A glutamate sitting between two leucines on one face of a helix marked this site, putting a negative charge in the middle of a greasy patch. The target was a putative thioesterase domain-containing protein from Pseudomonadota, and the binder was a 76-residue minibinder.

Target sequence: MGELMRVFNDADVLRVEHRLLSTIPLVAHMSLHGISLQEEGLSLSAPLAPNVNDKGTGFGGALSAIATLSGWSLTSIYAESIKANGFDVVVHTSELTYLAPVKADFCALCFYPEEALLEVFLHKLAERGKASLPLRAEIRSNGEVAVMLSGRFVAFARAEQV

Starting binder: GLEEAIEEVAKEVPPELRDEFKRLARENGAFPDVEVEAANGRRVRYIPDRYEDPEERIRRAVMFIKVVVEEKAAAR

Co-folded model of the target and the binder:
């Protein structure tokens, strides 16, 4: 049995940070900070100001996108551990519950999956080139949970160049 | 500091990319964030993780620049 959390390779994390910040044009408007790997999960911090709705609180579309990106980022890092730049990641399904308005800077925290689920994901990805991973994330502001996300992320092999 | 981080990270950079890496890191490795041009022509602003240790933040910024250089080389 390995550790409760995989030991993350800095190079894998940095490649995903680069991909997040440079290849998704909408992300440039969110002013995200770099990926933070915390004890309970992957965190993406964001300022409120560029992510506001017409009432000065967090725009639900931005909150949902950033929560989704936290799951996308975590899944991408796991996929990088199998093969660098080897896989694409998409969200297949997601459900969001908006609990409270976001009135300050916030973060999306995507919790690490259960070890058994992660092991199945990595095995299928390595062996079949495609696997899905259920993940949960929260938007937190001032220590309170404002949004909950439950989603399923799919990684799949990129076409090889000929 | 910055120069120490650059020299340490440069050891992990392929020799043919080291000069480009060092130039880019010296030009764009300013604390607290990094601004660089990615391989696709976009300007990227990277704010390292919220580590409180300035040397760790500097090292992370310099390592991000290493990734930029490596991705640019792969795209050529």
């Amino acid at each position: 049995m390995g550790e409760l959390m995989r030991v993350f390779n800095d190079a894998d994390v940095l490649r995903v940070e680069h991909r997040l910040l440079s290849t998704i044009p909408l992300v440039a408007h969110m002013s995200l900070h770099g990926i933070s790997l915390q004890e309970e999960g992957l965190s993406l911090s964001a300022p409120l100001a560029p992510n506001v709705n017409d009432k000065g609180t967090g725009f639900g579309g931005a909150l949902s996108a950033i929560a989704t990106l936290s799951g996308w980022s975590l899944t991408s890092i796991y996929a990088e551990s199998i093969k660098a730049n080897g896989f694409d990641v998409v969200v297949h399904t997601s459900e969001l519950t908006y609990l409270a308005p976001v009135k300050a800077d916030f973060c999306a925290l995507c919790f690490y999956p259960e070890e058994a689920l992660l092991e199945v994901f990595l095995h299928k990805l390595a062996e079949r080139g495609k696997a899905s991973l259920p993940l949960r994330a929260e938007i937190r502001s001032n220590g309170e949970v404002a949004v909950m996300l439950s989603g399923r992320f799919v990684a799949f092999a990129r076409a090889e160049q000929v | 500091g910055l120069e120490e981080a650059i020299e340490e990270v440069a050891k992990e950079v392929p020799p043919e990319l080291r000069d480009e890496f060092k130039r880019l890191a010296r030009e764009n490795g300013a604390f607290p964030d990094v601004e660089v041009e990615a391989a696709n022509g976009r300007r990227v602003r990277y704010i390292p993780d919220r580590y409180e240790d300035p040397e760790e933040r500097i090292r992370r910024a310099v390592m991000f620049i290493k990734v930029v250089v490596e991705e640019k080389a792969a795209a050529r």

All structures and binding effects here came from computational prediction, not from laboratory measurement.

At the start, that glutamate, target Glu17, met Tyr46 on the binder's second strand and Arg60 on its third helix. Binder Met63, Phe64, Val67 and Glu71 lay along the target helix, around Leu14 and His18. Binder Asn40, Arg42 and Val44 covered target Leu21, Ser22 and Pro25, while the loop after the strand ran beside target His33 to Ser36. Each round applied substitutions to the best design so far.

## Round 1: Y46R

Per the model, Y46R probably boosted affinity for the target. The binder's tyrosine had hydrogen-bonded to target Glu17 and packed against it and Leu21. Arginine kept the packing and formed a salt bridge with Glu17, while binder Arg60 lost its own bridge to that residue. A long aliphatic stem with a positive tip plausibly suited an acid lying next to a leucine. Y46R was carried forward.

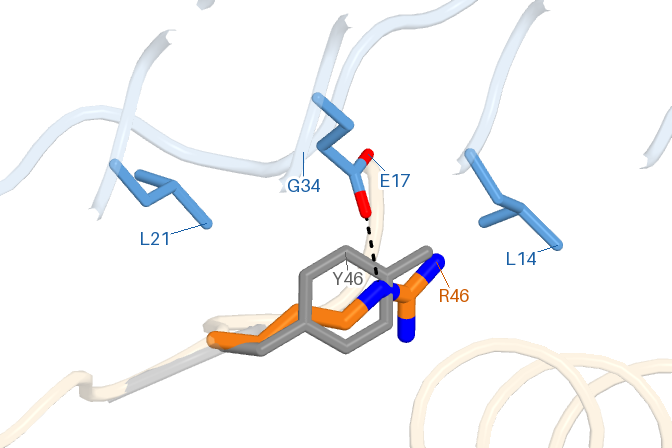
Y46R, with the old side chain in gray, the new one in orange, and target Leu14, Glu17, Leu21 and Gly34 in blue. In every panel, a dashed line is a polar contact in that particular model; the text follows the consensus of the predictions, so the two can differ.

## Round 2: R60K/M63L

Scoring R60K/M63L suggested better binding. On the binder's third helix, Lys60 gave up arginine's salt bridge to target Asp10 and only grazed the surface. Leu63 kept methionine's contact with target Leu14 but not with Asp10. Leucine may have fitted Leu14 more neatly, but the contacts did not really explain the gain. Both substitutions were kept.

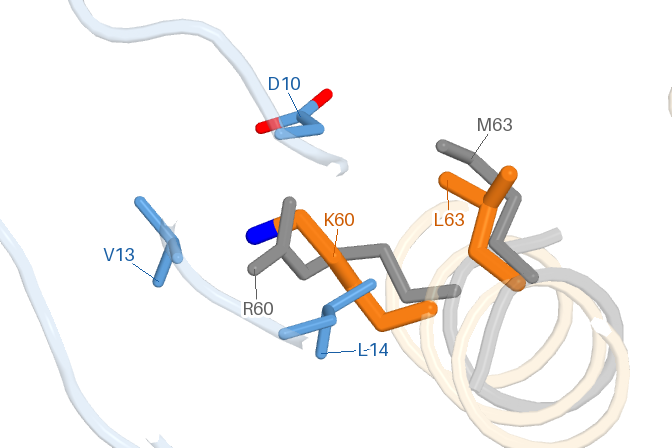
R60K/M63L near target Asp10, Val13 and Leu14.

## Round 3: P48N/D49V

In predicted binding, P48N/D49V made the binder far inferior to the best design so far. In the binder loop, Asn48 retained the backbone hydrogen bond to target His33, while Val49 lost aspartate's hydrogen bond to Ser36 and rested against Gly34 and Ser36. Removing proline may have loosened the loop, though neither substitution was tested alone. The pair was dropped.

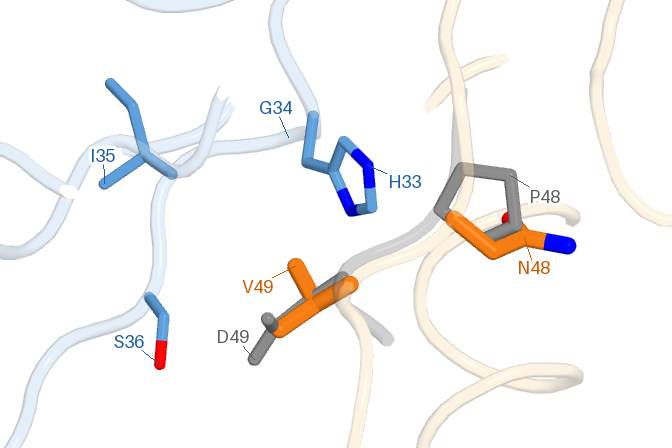
P48N/D49V beside target His33, Gly34 and Ser36.

## Round 4: F64W/E71S

The F64W/E71S variant was predicted to be a much weaker binder than the best design so far. Binder Phe64 had spanned target Leu14, His18 and Leu21, and the bulkier tryptophan missed Leu21. Ser71 hardly reached target His18 and lost the hydrogen bond to Asn85. Either loss could have mattered, and a new contact between binder Val68 and target His18 apparently did not compensate.

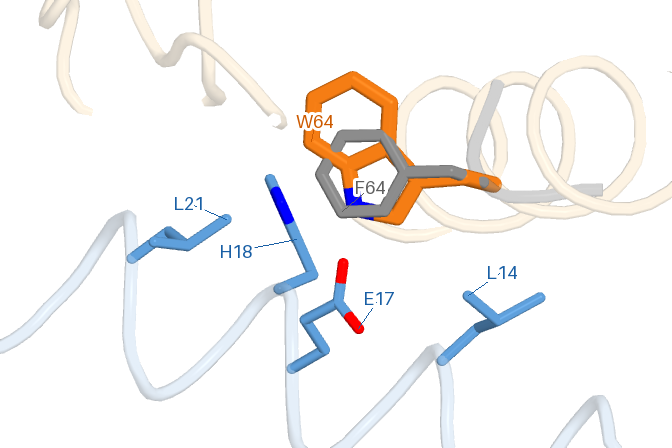
F64W against target Leu14, His18 and Leu21.

## Round 5: E71H

According to the model, E71H probably lowered affinity. Histidine still lay against target His18, but the hydrogen bond to Asn85 was gone. As a single substitution, it suggested that the binder's glutamate contributed a useful polar contact as well as covering surface. Glu71 stayed.

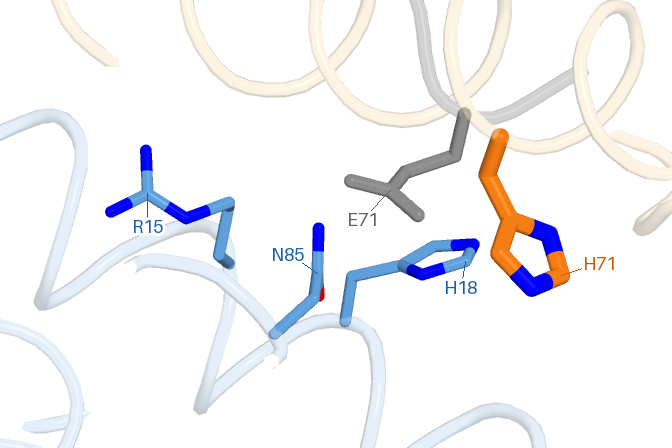
E71H near target Arg15, His18 and Asn85.

## Round 6: P48H/F64T

The prediction for P48H/F64T pointed to far poorer binding. The variant could not be placed reliably on the target, so its contacts were unknown. A small, polar threonine would hardly replace phenylalanine across target Leu14, His18 and Leu21, but the binder also lost its loop proline, leaving the cause unresolved.

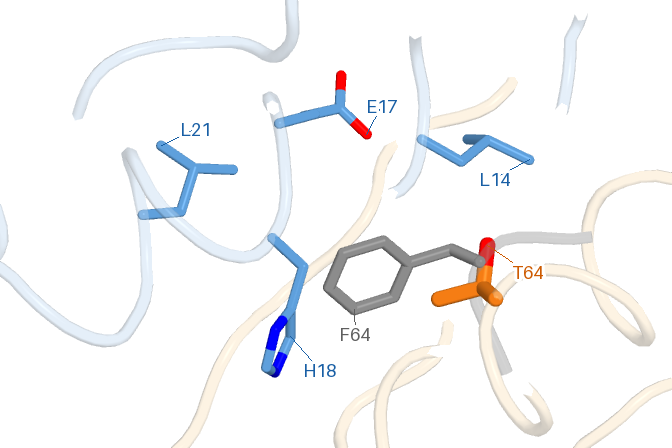
F64T with target Leu14, His18 and Leu21.

## Round 7: R42G/V67A

As modelled, R42G/V67A left the binder well below the best design so far. Glycine removed the binder strand's hydrogen bond to the target Ser22 backbone and its packing against Pro25. Ala67 touched only target His18, where valine had also reached Leu14 and Arg15, and binder Glu71 lost its bond to target Asn85. Trimming both side chains presumably gave up too much interface.

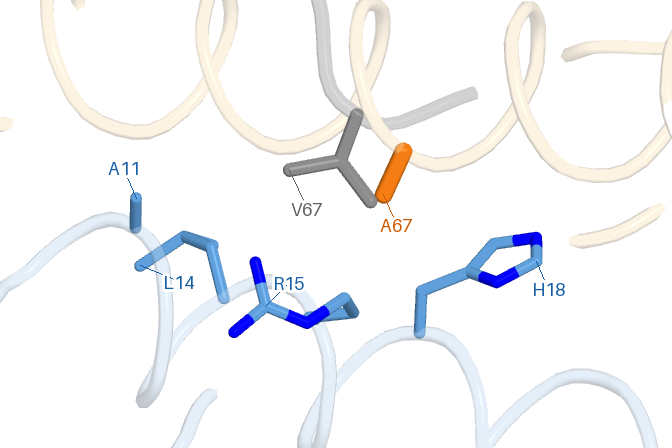
V67A facing target Leu14, Arg15 and His18.

## Round 8: R46V

Set against the best design so far, R46V was computed to be a much weaker binder. No trustworthy bound arrangement emerged. Valine suits a strand, but it is short and uncharged, so the likely cost was arginine's reach and its salt bridge to target Glu17.

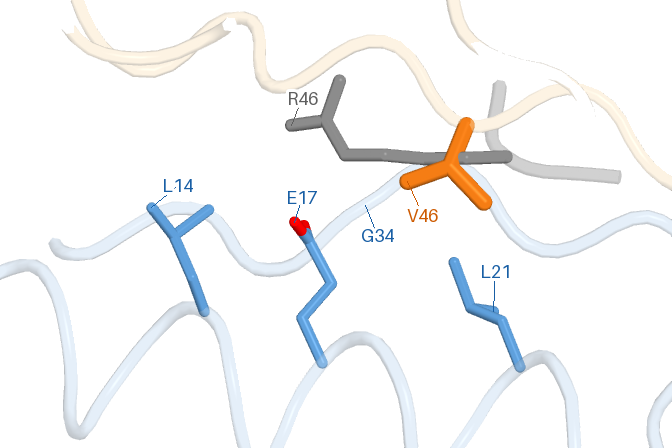
R46V with target Glu17 and Leu21.

## Round 9: L63G/F64K

Per the model, L63G/F64K probably cut affinity sharply. Again the complex was too uncertain to read. Binder Leu63 and Phe64 had both covered target Leu14. Glycine offers no side chain and tends to destabilize helices, while lysine would bring a charge to a largely nonpolar patch, so either could have been responsible.

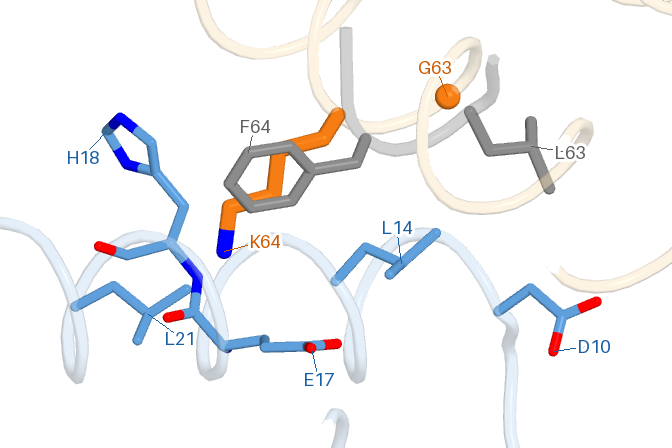
L63G/F64K laid onto the earlier design's pose, with target Leu14, His18 and Leu21.

## Round 10: R42H/V67Y

Scoring R42H/V67Y suggested much poorer binding. His42 still touched target Pro25 but lost the hydrogen bond to Ser22. Tyr67 met the same target residues as valine, yet binder Leu63 and Phe64 both came off target Leu14, and Glu71 lost its bond to target Asn85. The large ring may have pushed the binder helix out of position, although it was not tested separately.

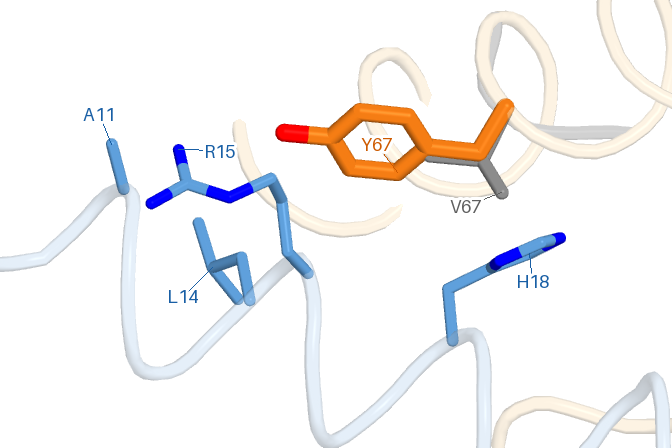
V67Y with the old binder laid onto the new pose, near target Leu14, Arg15 and His18.

## Round 11: R50K

For predicted binding, R50K put the binder about on par with the best design so far. This loop arginine had only brushed target His33 and Asp105, and lysine brushed His33 alone. With the charge preserved, there was presumably little to lose. Arg50 was retained.

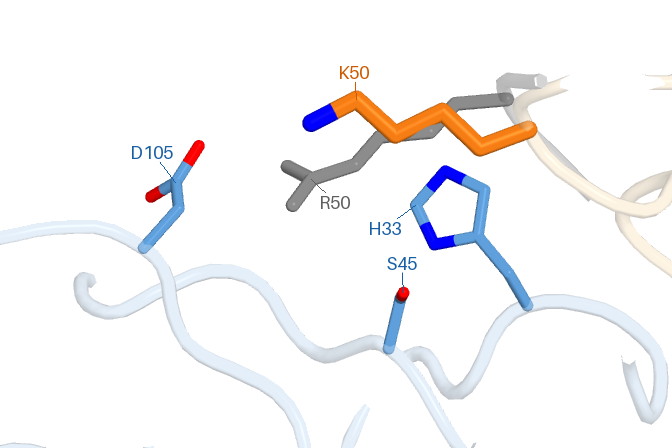
R50K near target His33, Ser45 and Asp105.

## Round 12: R42N/I47H

The R42N/I47H variant was a weaker binder in the prediction. Asn42 kept the hydrogen bond to the target Ser22 backbone but no longer reached Pro25. His47 reproduced isoleucine's packing against target Ser31 and His33, along with its backbone bond to Gly34. The missing Pro25 contact was the visible difference, though histidine could have carried its own cost.

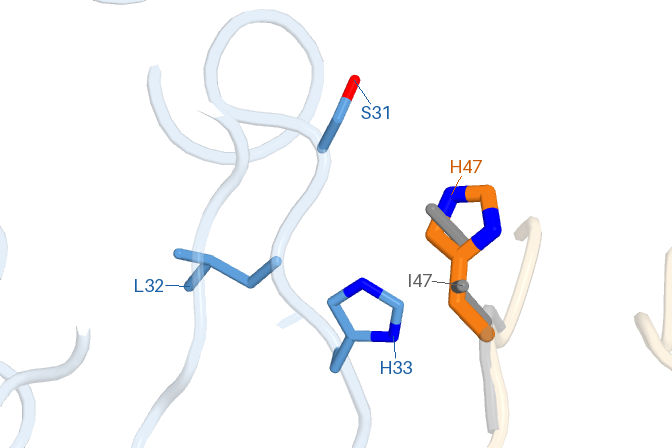
I47H beside target Ser31, Leu32 and His33.

## Round 13: R42Y

The model indicated that R42Y probably lowered affinity a great deal. Tyrosine lay against target Pro25 but made no hydrogen bond to the Ser22 backbone. Together with the earlier rounds, this suggested that binder position 42 needed both interactions, which arginine supplied through its stem and its tip.

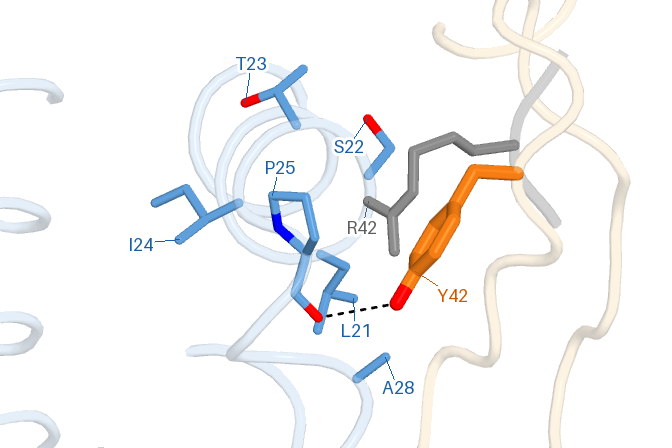
R42Y near target Ser22 and Pro25.

## Round 14: L63Q

Evaluating L63Q computationally suggested poorer binding. Glutamine still touched target Leu14, so no lost contact explained the result. A polar amide was plausibly a worse partner for that leucine than the binder's Leu63, which stayed.

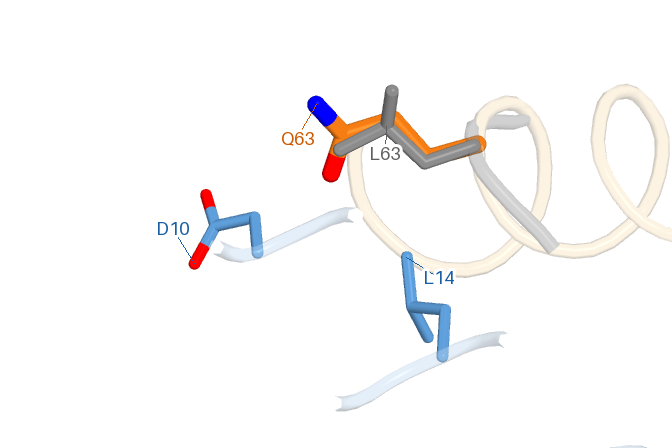
L63Q with target Asp10 and Leu14.

## Round 15: D49P/Y51G

In modelled binding, D49P/Y51G made the binder superior to the best design so far. Pro49 exchanged aspartate's contacts with target Ser36 for packing against Gly34, and binder position 51 had no consistent target contact before or after. Proline's rigidity and glycine's freedom to turn may have favored the bound loop shape. The Ser36 hydrogen bond was apparently dispensable here, making it a doubtful explanation for round 3. Both substitutions were carried forward.

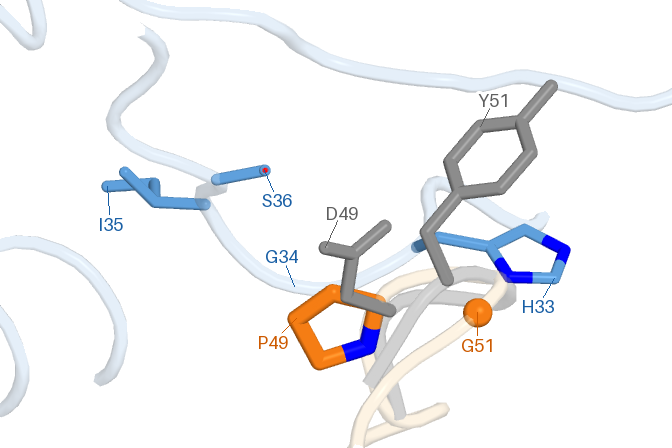
D49P/Y51G beside target His33, Gly34 and Ser36.

## Round 16: N40Y/L63M

Compared with the updated design, N40Y/L63M was predicted to bind far more weakly. It gave no dependable pose. Binder Asn40 had hydrogen-bonded to the target Ser22 backbone, and tyrosine may not have fitted there. Methionine at position 63 had been compatible with a bound pose earlier, which cast more suspicion on N40Y without isolating it.

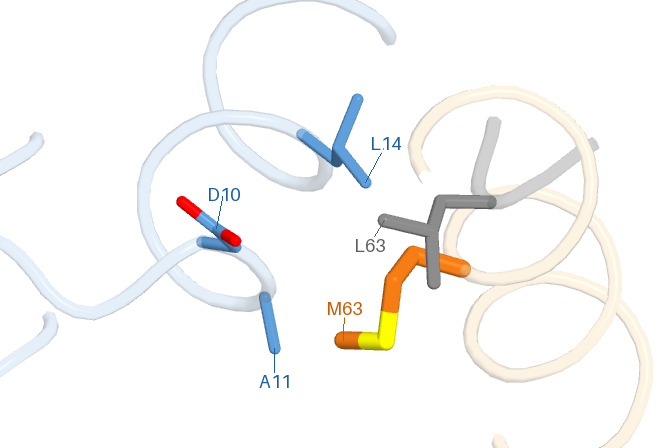
L63M near target Asp10, Ala11 and Leu14.

## Round 17: I47K/R50Q

Per the model, I47K/R50Q probably left affinity about the same. Lys47 kept the contact with target His33 and the backbone bond to Gly34, and hydrogen-bonded to the Ser31 backbone. Binder Arg50 by now had a salt bridge to target Asp105, which glutamine traded for a hydrogen bond to Ser45. This edge of the interface seemed to accept alternative polar contacts, but the pair was not adopted.

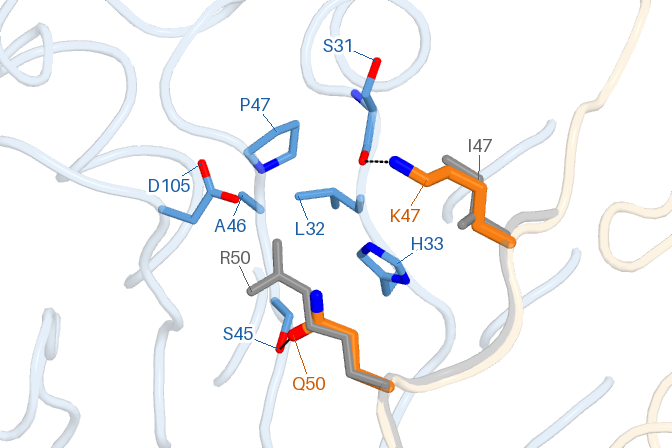
I47K/R50Q with target Ser31, His33, Ser45 and Asp105.

## Round 18: R46W/R59K

Scoring R46W/R59K suggested far poorer binding. Trp46 touched target Leu21 and hydrogen-bonded to Glu17, but could not form a salt bridge. On the binder helix, Lys59 lost the bridge that arginine had made to target Asp10. Losing both charge pairs was the likely cause, with neither one's share known.

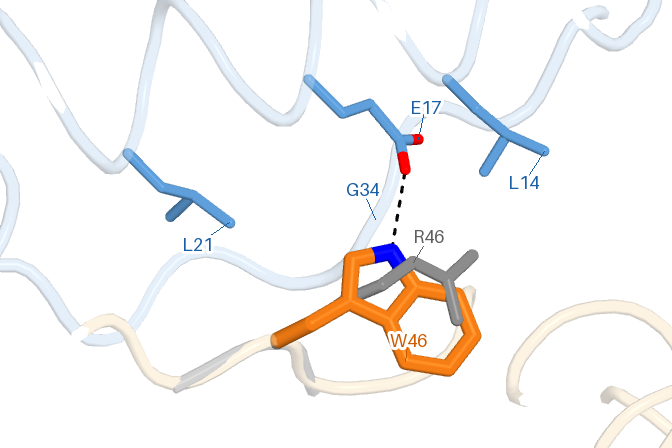
R46W against target Glu17 and Leu21.

The best design overall was the one from round 15, carrying Y46R/D49P/Y51G/R60K/M63L. It was predicted to bind far better than the start, with a confidently modelled interface.

Final binder: GLEEAIEEVAKEVPPELRDEFKRLARENGAFPDVEVEAANGRRVRRIPPRGEDPEERIRKAVLFIKVVVEEKAAAR

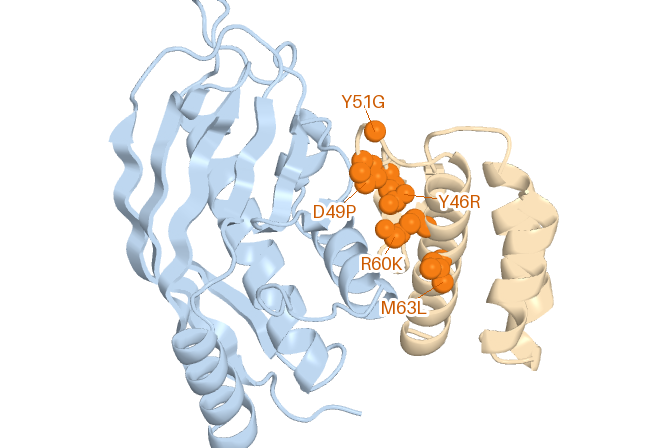
The final complex, with the target in pale blue, the binder in pale orange, and side chains that differ from the start as orange spheres.

The predictions favored a binder that met target Glu17 with a long, positive side chain, Arg46, and covered the surrounding Leu14, His18 and Leu21 with well-sized hydrophobic residues: Leu63, Phe64 and Val67, alongside the untested Val44. At the edges, they favored Arg42 engaging both target Ser22 and Pro25, and Glu71 bonding to target Asn85. Binder Asn40 and Arg59 added polar contacts to target Ser22 and Asp10, though neither was varied alone. The binder loop along target His33 and Gly34 did best with Pro48, Pro49 and Gly51, and tolerated some variation at positions 47 and 50.

The predictions disfavored uncharged residues at binder position 46, replacements for Arg42 or Glu71 that lost a contact, and polar side chains facing target Leu14. Variants that shrank or enlarged binder positions 64 or 67, or removed Pro48, also fared much worse, although each carried a second substitution.